# Designing an antibody Fv against a Bacteroidota ubiquitin-like domain-containing protein

Target, a ubiquitin-like domain-containing protein from Bacteroidota: MADYNETSVINVIIRLMPGGDELDVELPLYSTGKEIIEELLNSDLVPRNDPQGNPYTYKLVSKDSGMEIVPEKSLHSLGVKAGNTLLMMPELVAGA

Starting Fv, with VH and VL each numbered sequentially: VH: EVQLQQSGAELVKPGASVKLSCTASGFTLTIGFIHWVKQRPEQGLEWIGRIFMRDGVAKYDPKFQGKATITADTSSNSAYLQLSSLTSEDTAVYYCSRFEIVIGLRYWGQGTLVTVSA VL: DIQMTQSPSSLSASLGGKVTITCKASQDINKYLAWYQHKPGKGPRLLIHYASILQPGIPSRFSGSGSGRDYSFSISNLEPEDIATYYCLQSRSGFTFGGGTKLEIK

Structure prediction before any mutation:
């Protein structure tokens, strides 16, 4: 009974920045920010490196709450809900 | 490099059960769904179900409810497909595959042939 | 429950030619559509995901397009290695393969 109707997943919208393309994806509730970012990088929809060959650093930010989906915490622990939009953003690596 | 190694071919009698294995190597740090797919001779591919390795929760296509049971063992990085009450309709090649979000079923095992013969 | 109608079921074409295969979904699948190549004795090989994104290592003569319910897959410059059965897979809601297209080179 529980296995039929209980899933450990939710559907969220991932918006790929800066291009703005949106993906409606099914993510496990107990996925961490780190795991989700790695899976999105593996999708080859965003570059891993800048033009100089340096790795981009990406973060996920909830559009709905304004909170970062931090690498070590899960969607569940951060209260992410079905239908929420998560922004997949390269971090600015300006000016050292 | 992710690799999925499936157990060897099975020759079984009608009415019996069989348990097929799928072991992942080349480790990945990612979200771990394993899916199972059936292909009968000269026929197309059919999705059986999936399991999320971390919590062991499986989901099935309604056609395979009661026929298939999918389980996982995270300590051995393995998923299993058990088929019960075998009939000639169960003669097929069974594939495991690893799901990646957005991408789909990207990595596939080599397949396990199950032959159900009296 | 999403059904996938793949056309044609079989296809014969000349080396160097071009073929197009279509999949139509029973409802909008929002580009959650992948294309696979399957040869006897091997596991299926993912060619294209998200309707149009080519997998690393897959030649650019393979292409995909579409949105909503209607999707197309093309192989140009056909080579003998392209003899295979091709499948679409929707993953918008559950997982449903198309019926397959068997490609022969004449």
């Amino acid at each position: 009974m529980a296995d039929y109707n209980e899933t450990s997943v939710i559907n969220v919208i991932i918006r790929l920045m800066p291009g703005g393309d949106e993906l409606d994806v099914e993510l496990p509730l107990y996925s961490t920010g780190k795991e989700i970012i790695e899976e999105l990088l593996n999708s080859d929809l965003v570059p891993r490196n800048d033009p100089q060959g340096n790795p981009y650093t990406y973060k996920l930010v909830s559009k709905d709450s304004g909170m970062e989906i931090v690498p070590e915490k899960s969607l569940h622990s951060l209260g992410v809900k079905a239908g929420n939009t998560l922004l997949m953003m390269p971090e600015l690596v300006a000016g050292a | 490099e992710v690799q999925l190694q499936q157990s060897g071919a099975e020759l079984v009698k009608p009415g019996a059960s069989v348990k097929l294995s799928c072991t992942a190597s080349g480790f990945t740090l990612t979200i771990g769904f394993i899916h199972w797919v059936k292909q009968r001779p000269e026929q197309g591919l059919e999705w059986i179900g999936r399991i999320f390795m971390r919590d062991g929760v499986a989901k099935y296509d309604p056609k395979f409810q009661g026929k298939a049971t999918i389980t996982a063992d995270t300590s051995s990085n393995s998923a299993y497909l058990q088929l019960s009450s075998l009939t000639s309709e169960d003669t097929a090649v069974y594939y495991c595959s690893r799901f990646e979000i957005v991408i789909g079923l990207r990595y596939w095992g080599q397949g396990t042939l199950v032959t159900v013969s009296a | 429950d999403i059904q996938m109608t793949q056309s044609p079921s079989s296809l014969s074409a000349s080396l160097g030619g071009k073929v197009t295969i279509t999949c139509k979904a029973s409802q909008d699948i929002n580009k959650y559509l992948a294309w696979y190549q399957h040869k006897p004795g091997k596991g299926p090989r993912l060619l294209i995901h998200y309707a149009s994104i080519l997998q690393p290592g897959i030649p650019s003569r393979f292409s995909g397009s579409g949105s909503g319910r209607d999707y197309s897959f093309s192989i140009s410059n056909l080579e003998p290695e392209d003899i295979a059965t091709y499948y679409c897979l929707q993953s918008r809601s559950g997982f449903t393969f198309g019926g397959g297209t068997k490609l022969e080179i004449k």

Every structure and binding outcome here is a computed prediction, not a measurement.

## 1. VH Ile31

Q: What happens on changing VH isoleucine 31 to serine?

A: The mutation is predicted to be harmless but no help, so Ile31 stays. In CDR-H1, isoleucine rests against the target's Pro28, Ser31, Glu35 and Glu39, while serine reaches only Glu35. The extra packing apparently contributes little.

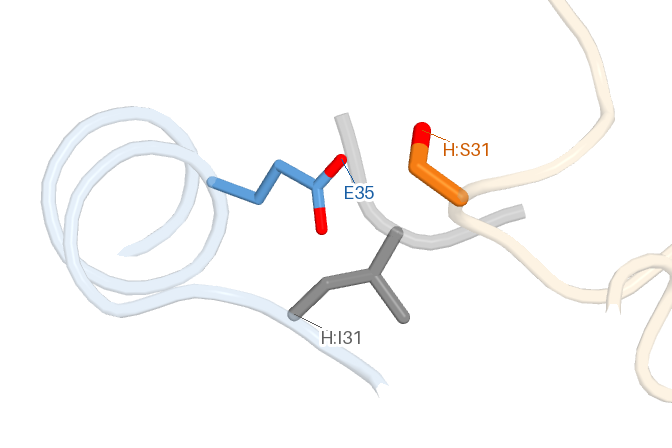
VH isoleucine 31 (gray) to serine (orange), with target Glu35 in blue. The close-ups each come from a single predicted structure, whose polar contacts are dashed; a bond that most other predictions lack is treated as absent in the text.

## 2. VH Ile101 and Ile103

Q: What about VH isoleucine 101 to glutamate together with isoleucine 103 to proline?

A: This mutant ranks far worse and is dropped. In CDR-H3, Ile101 contacts target Leu27, Glu39 and Leu40, with a backbone hydrogen bond to Glu39, and Ile103 touches target Ser43. The mutant cannot be placed reliably. Charge repulsion or a proline-distorted loop could be responsible.

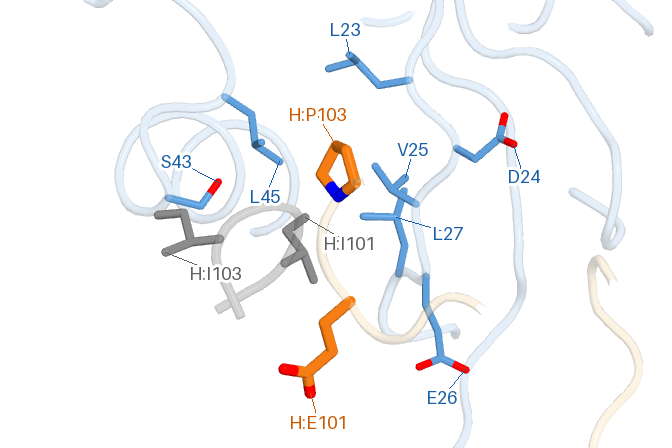
VH isoleucine 101 to glutamate and isoleucine 103 to proline, with target Leu23 through Leu27, Ser43 and Leu45.

## 3. VL Tyr32

Q: How does VL tyrosine 32 to glutamate fare?

A: It is expected to reduce affinity sharply and is discarded. The CDR-L1 tyrosine lies against target Leu23 and Asp24 and hydrogen-bonds to the Asp24 backbone. With glutamate, the binding geometry is uncertain. Losing the ring and placing an acid beside Asp24 are both plausible causes.

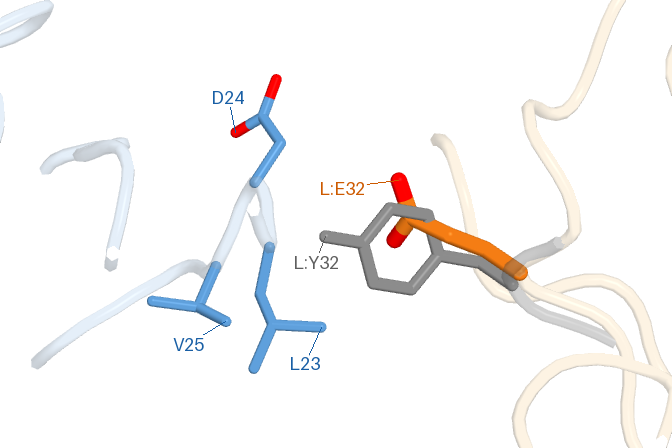
VL tyrosine 32 to glutamate, overlaid on the earlier pose with target Leu23, Asp24 and Val25.

## 4. VL Tyr32

Q: How does VL tyrosine 32 to histidine fare?

A: It is predicted to improve binding and becomes the best design so far. Histidine keeps the packing and backbone hydrogen bond at target Asp24 but loses target Leu23. VH Ile101 also loses its hydrogen bond to target Glu39. A compact polar ring may suit this acidic spot, though the contacts do not explain the gain.

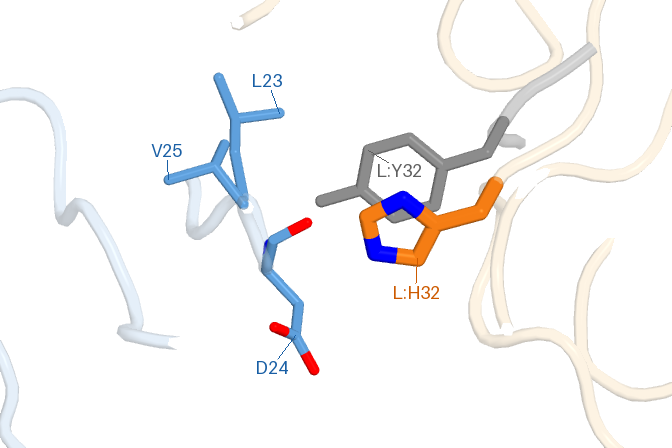
VL tyrosine 32 to histidine, with target Leu23, Asp24 and Val25.

## 5. VH Glu100

Q: What does VH glutamate 100 to threonine do?

A: The mutation is expected to hurt, so Glu100 remains. This CDR-H3 glutamate sits near target Glu39, which threonine only grazes. Removing a like-charge pair would normally seem useful, and the contacts leave the result unexplained.

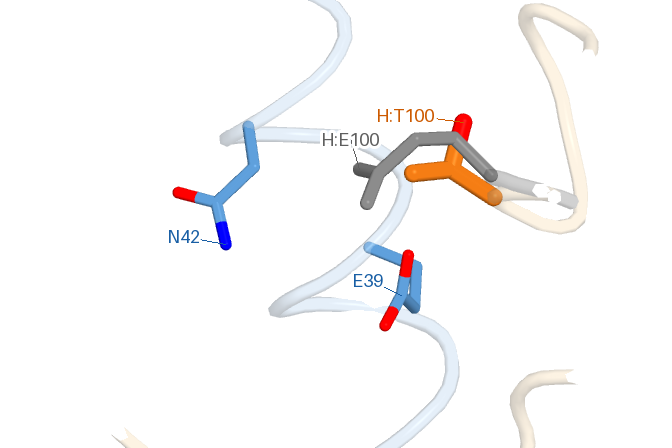
VH glutamate 100 to threonine, with target Glu39 and Asn42.

## 6. VH Arg54 and Lys59

Q: What comes of pairing VH arginine 54 to isoleucine with lysine 59 to aspartate?

A: The pair ranks worse and is set aside. In CDR-H2, Arg54 forms a salt bridge with target Glu35, whereas isoleucine finds no lasting partner. Position 59 goes from brushing target Glu6 to touching target Asn5. A more negative loop probably suits this acidic target poorly, but neither mutation can be blamed individually.

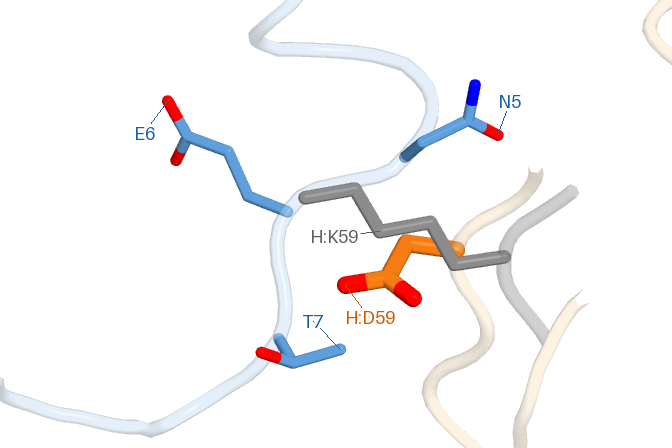
VH lysine 59 to aspartate, with target Asn5, Glu6 and Thr7.

## 7. VH Ile31

Q: What happens on changing VH isoleucine 31 to lysine?

A: Lysine is expected to enhance affinity and is carried forward. Packing against target Pro28, Ser31 and Glu35 gives way to a salt bridge with Glu35, on a helix. The Fv shifts: VH Phe33, Phe52 and Arg54 gain contacts with target Glu26, Val9 and Tyr30, respectively, while VH Thr30 loses its hydrogen bond to Glu35. Since serine made no difference, the positive charge is a likely contributor.

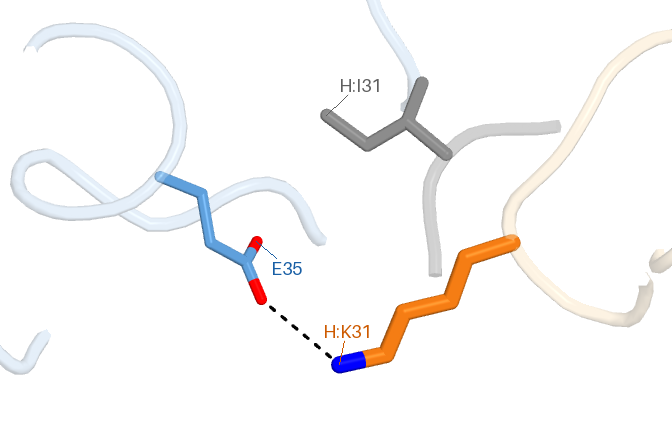
VH isoleucine 31 to lysine, with target Glu35.

## 8. VH Asp55

Q: What is the effect of VH aspartate 55 to asparagine?

A: It is predicted to impair binding severely and is not kept. Asp55, in CDR-H2, hydrogen-bonds to Thr7 and the Ser8 backbone in a target loop. The mutant yields no dependable pose. Asparagine is similar in size but swaps an acceptor oxygen for a donor group, suggesting that the carboxylate matters.

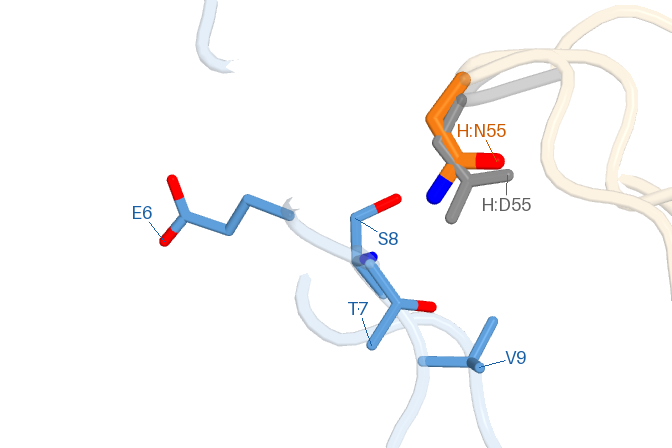
VH aspartate 55 to asparagine, overlaid on the earlier pose with target Glu6 through Val9.

## 9. VH Asp55

Q: And VH aspartate 55 to glutamine?

A: The mutant ranks far worse than the best design so far and is dropped. The Fv moves, and glutamine hydrogen-bonds to target Asp21 instead of Thr7 and Ser8. VH Phe33 and Lys59 lose their interactions with target Glu26, as does VH Phe52 with target Val9. Aspartate may help hold these neighbors in register.

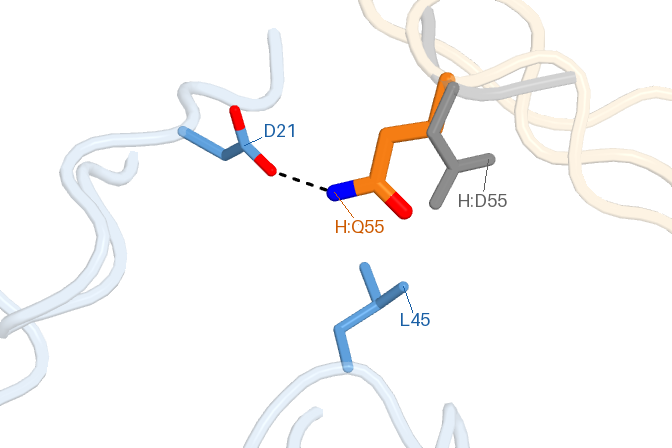
VH aspartate 55 to glutamine, with target Asp21 and Leu45.

## 10. VH Asp55

Q: What about VH aspartate 55 to phenylalanine?

A: This is predicted to be very harmful, and Asp55 stays. The ring leans on target Thr7 and Tyr30 but cannot supply aspartate's hydrogen bonds, and the same neighboring interactions disappear as with glutamine. Nonpolar bulk seems no substitute for a short, charged acceptor.

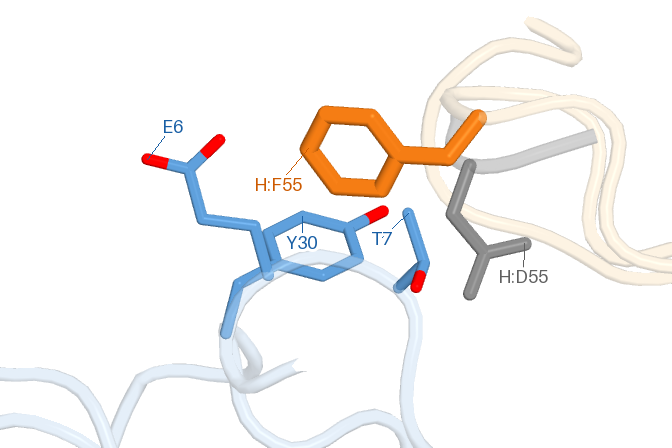
VH aspartate 55 to phenylalanine, with target Glu6, Thr7 and Tyr30.

## 11. VL Arg92

Q: What does VL arginine 92 to histidine do?

A: It is expected to reduce affinity greatly and is rejected. Arg92, in CDR-L3, forms a salt bridge with Asp24 on a target strand. The mutant's placement is unresolved, but histidine, shorter and mostly neutral, probably cannot maintain that pairing.

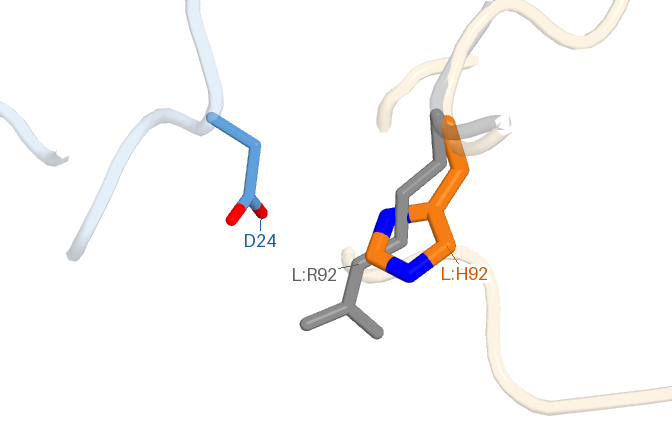
VL arginine 92 to histidine, overlaid on the earlier pose with target Asp24.

## 12. VL Arg92

Q: And VL arginine 92 to serine?

A: Serine also ranks far worse, so Arg92 is retained. Again no trustworthy pose emerges. Both replacements lack arginine's reach and steady positive charge, which points to the bridge with target Asp24 as an anchor.

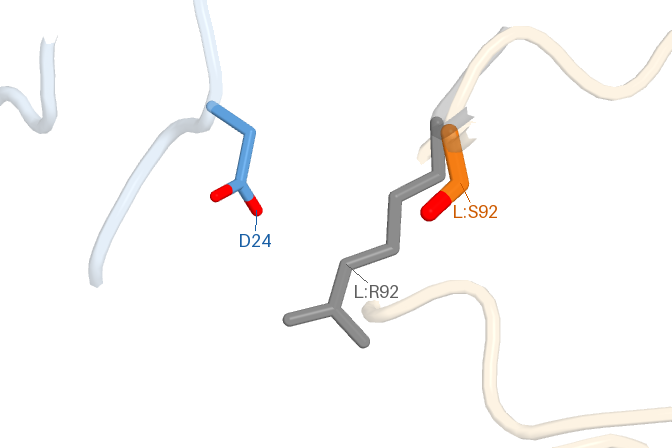
VL arginine 92 to serine, overlaid on the earlier pose with target Asp24.

## 13. VH Lys31 and VL Asn30

Q: How does VH lysine 31 to phenylalanine fare alongside VL asparagine 30 to serine?

A: Together they are expected to hurt, and neither is kept. Phenylalanine trades the salt bridge with target Glu35 for packing against Pro28, Ser31, Glu35 and Glu39. In CDR-L1, serine loses asparagine's hydrogen bond to the target's Glu22 backbone.

As the Fv shifts, VH Arg54 and Arg98 gain salt bridges to target Glu35 and Glu39, and VH Ile101 reaches target Leu40. However, VH Phe33 and Phe52 leave target Val9, and Phe33 also leaves target Glu26. The losses apparently outweigh the gains, though each mutation's share is unknown.

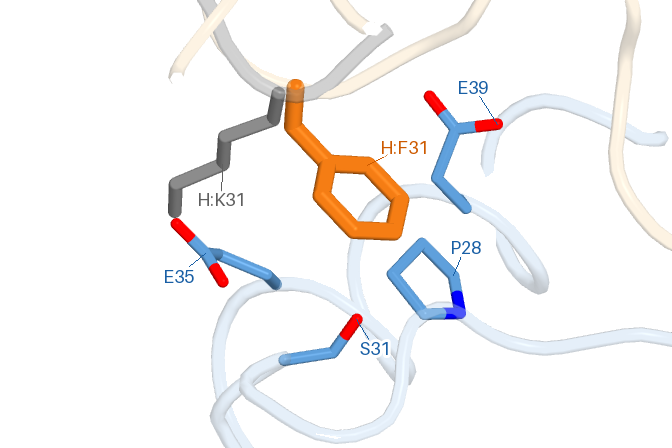
VH lysine 31 to phenylalanine, with target Pro28, Ser31, Glu35 and Glu39.

## 14. VH Lys59

Q: What is the effect of VH lysine 59 to leucine?

A: Leucine is predicted to impair binding and is not adopted. In the best design so far, Lys59 forms a salt bridge with target Glu26. Leucine hardly reaches that residue, and the lost charge pairing is the likely cost.

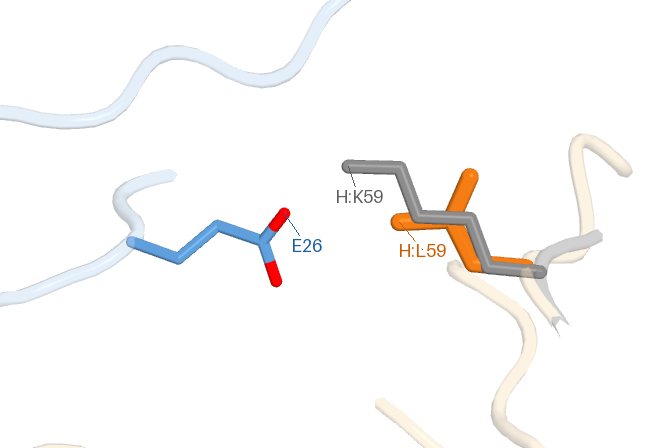
VH lysine 59 to leucine, with target Glu26.

## 15. VH Arg54 and Val102

Q: What comes of pairing VH arginine 54 to glycine with valine 102 to isoleucine?

A: The pair is predicted to be helpful, and both are kept. Arg54 by now only rests on target Tyr30, and glycine just skims target Ser8. In CDR-H3, valine contacts target Leu23 and Ser43, whereas isoleucine meets Glu39 and Leu40 on the helix. VL His49 also gains contact with target Leu45. Isoleucine may fill the space better, and arginine may be dispensable once VH Lys31 pairs with target Glu35, but neither mutation is tested alone.

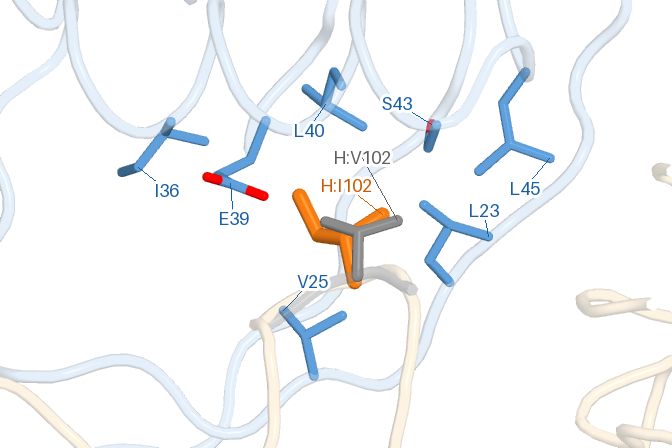
VH valine 102 to isoleucine, with target residues including Leu23, Glu39, Leu40 and Ser43.

## The best design and what the predictions favor

Mutant 15 is the best overall and ranks far better than the start. It carries VH isoleucine 31 to lysine, arginine 54 to glycine and valine 102 to isoleucine, plus VL tyrosine 32 to histidine.

Final Fv: VH: EVQLQQSGAELVKPGASVKLSCTASGFTLTKGFIHWVKQRPEQGLEWIGRIFMGDGVAKYDPKFQGKATITADTSSNSAYLQLSSLTSEDTAVYYCSRFEIIIGLRYWGQGTLVTVSA VL: DIQMTQSPSSLSASLGGKVTITCKASQDINKHLAWYQHKPGKGPRLLIHYASILQPGIPSRFSGSGSGRDYSFSISNLEPEDIATYYCLQSRSGFTFGGGTKLEIK

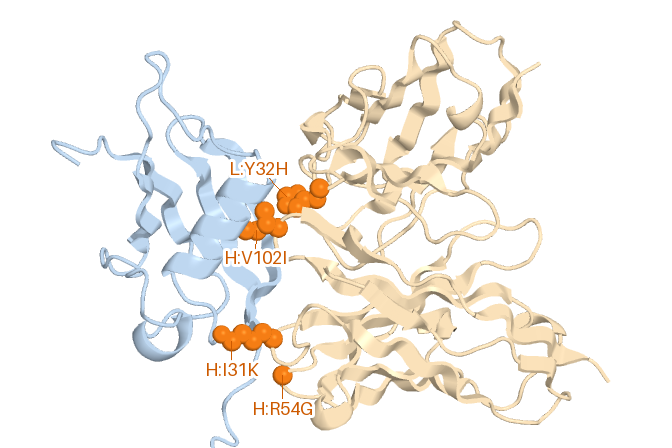
The final complex, with the target pale blue, the Fv pale orange and side chains that differ from the start as orange spheres.

The predictions favor long, positive side chains facing the target's acids: VH Lys31 at Glu35, VH Lys59 at Glu26 and VL Arg92 at Asp24. VH Arg50, never varied, also pairs with Glu26.

Nonpolar packing complements these charges. In the final model, VH Phe33 and Phe52 cover target Val9 and Pro28, and isoleucines at VH 101 to 103 lie along target Glu39, Leu40 and Ser43. Histidine is the preferred residue tried at VL 32. Aspartate is strongly preferred at VH 55, although its hydrogen bonds are not evident in the final model.

The predictions argue against replacing VH Asp55, VH Lys59 or VL Arg92, placing an acid at VL 32, or combining glutamate at VH 101 with proline at 103. Charge matching has limits, too: VH Glu100 is favored over threonine despite its acidic neighbor on the target.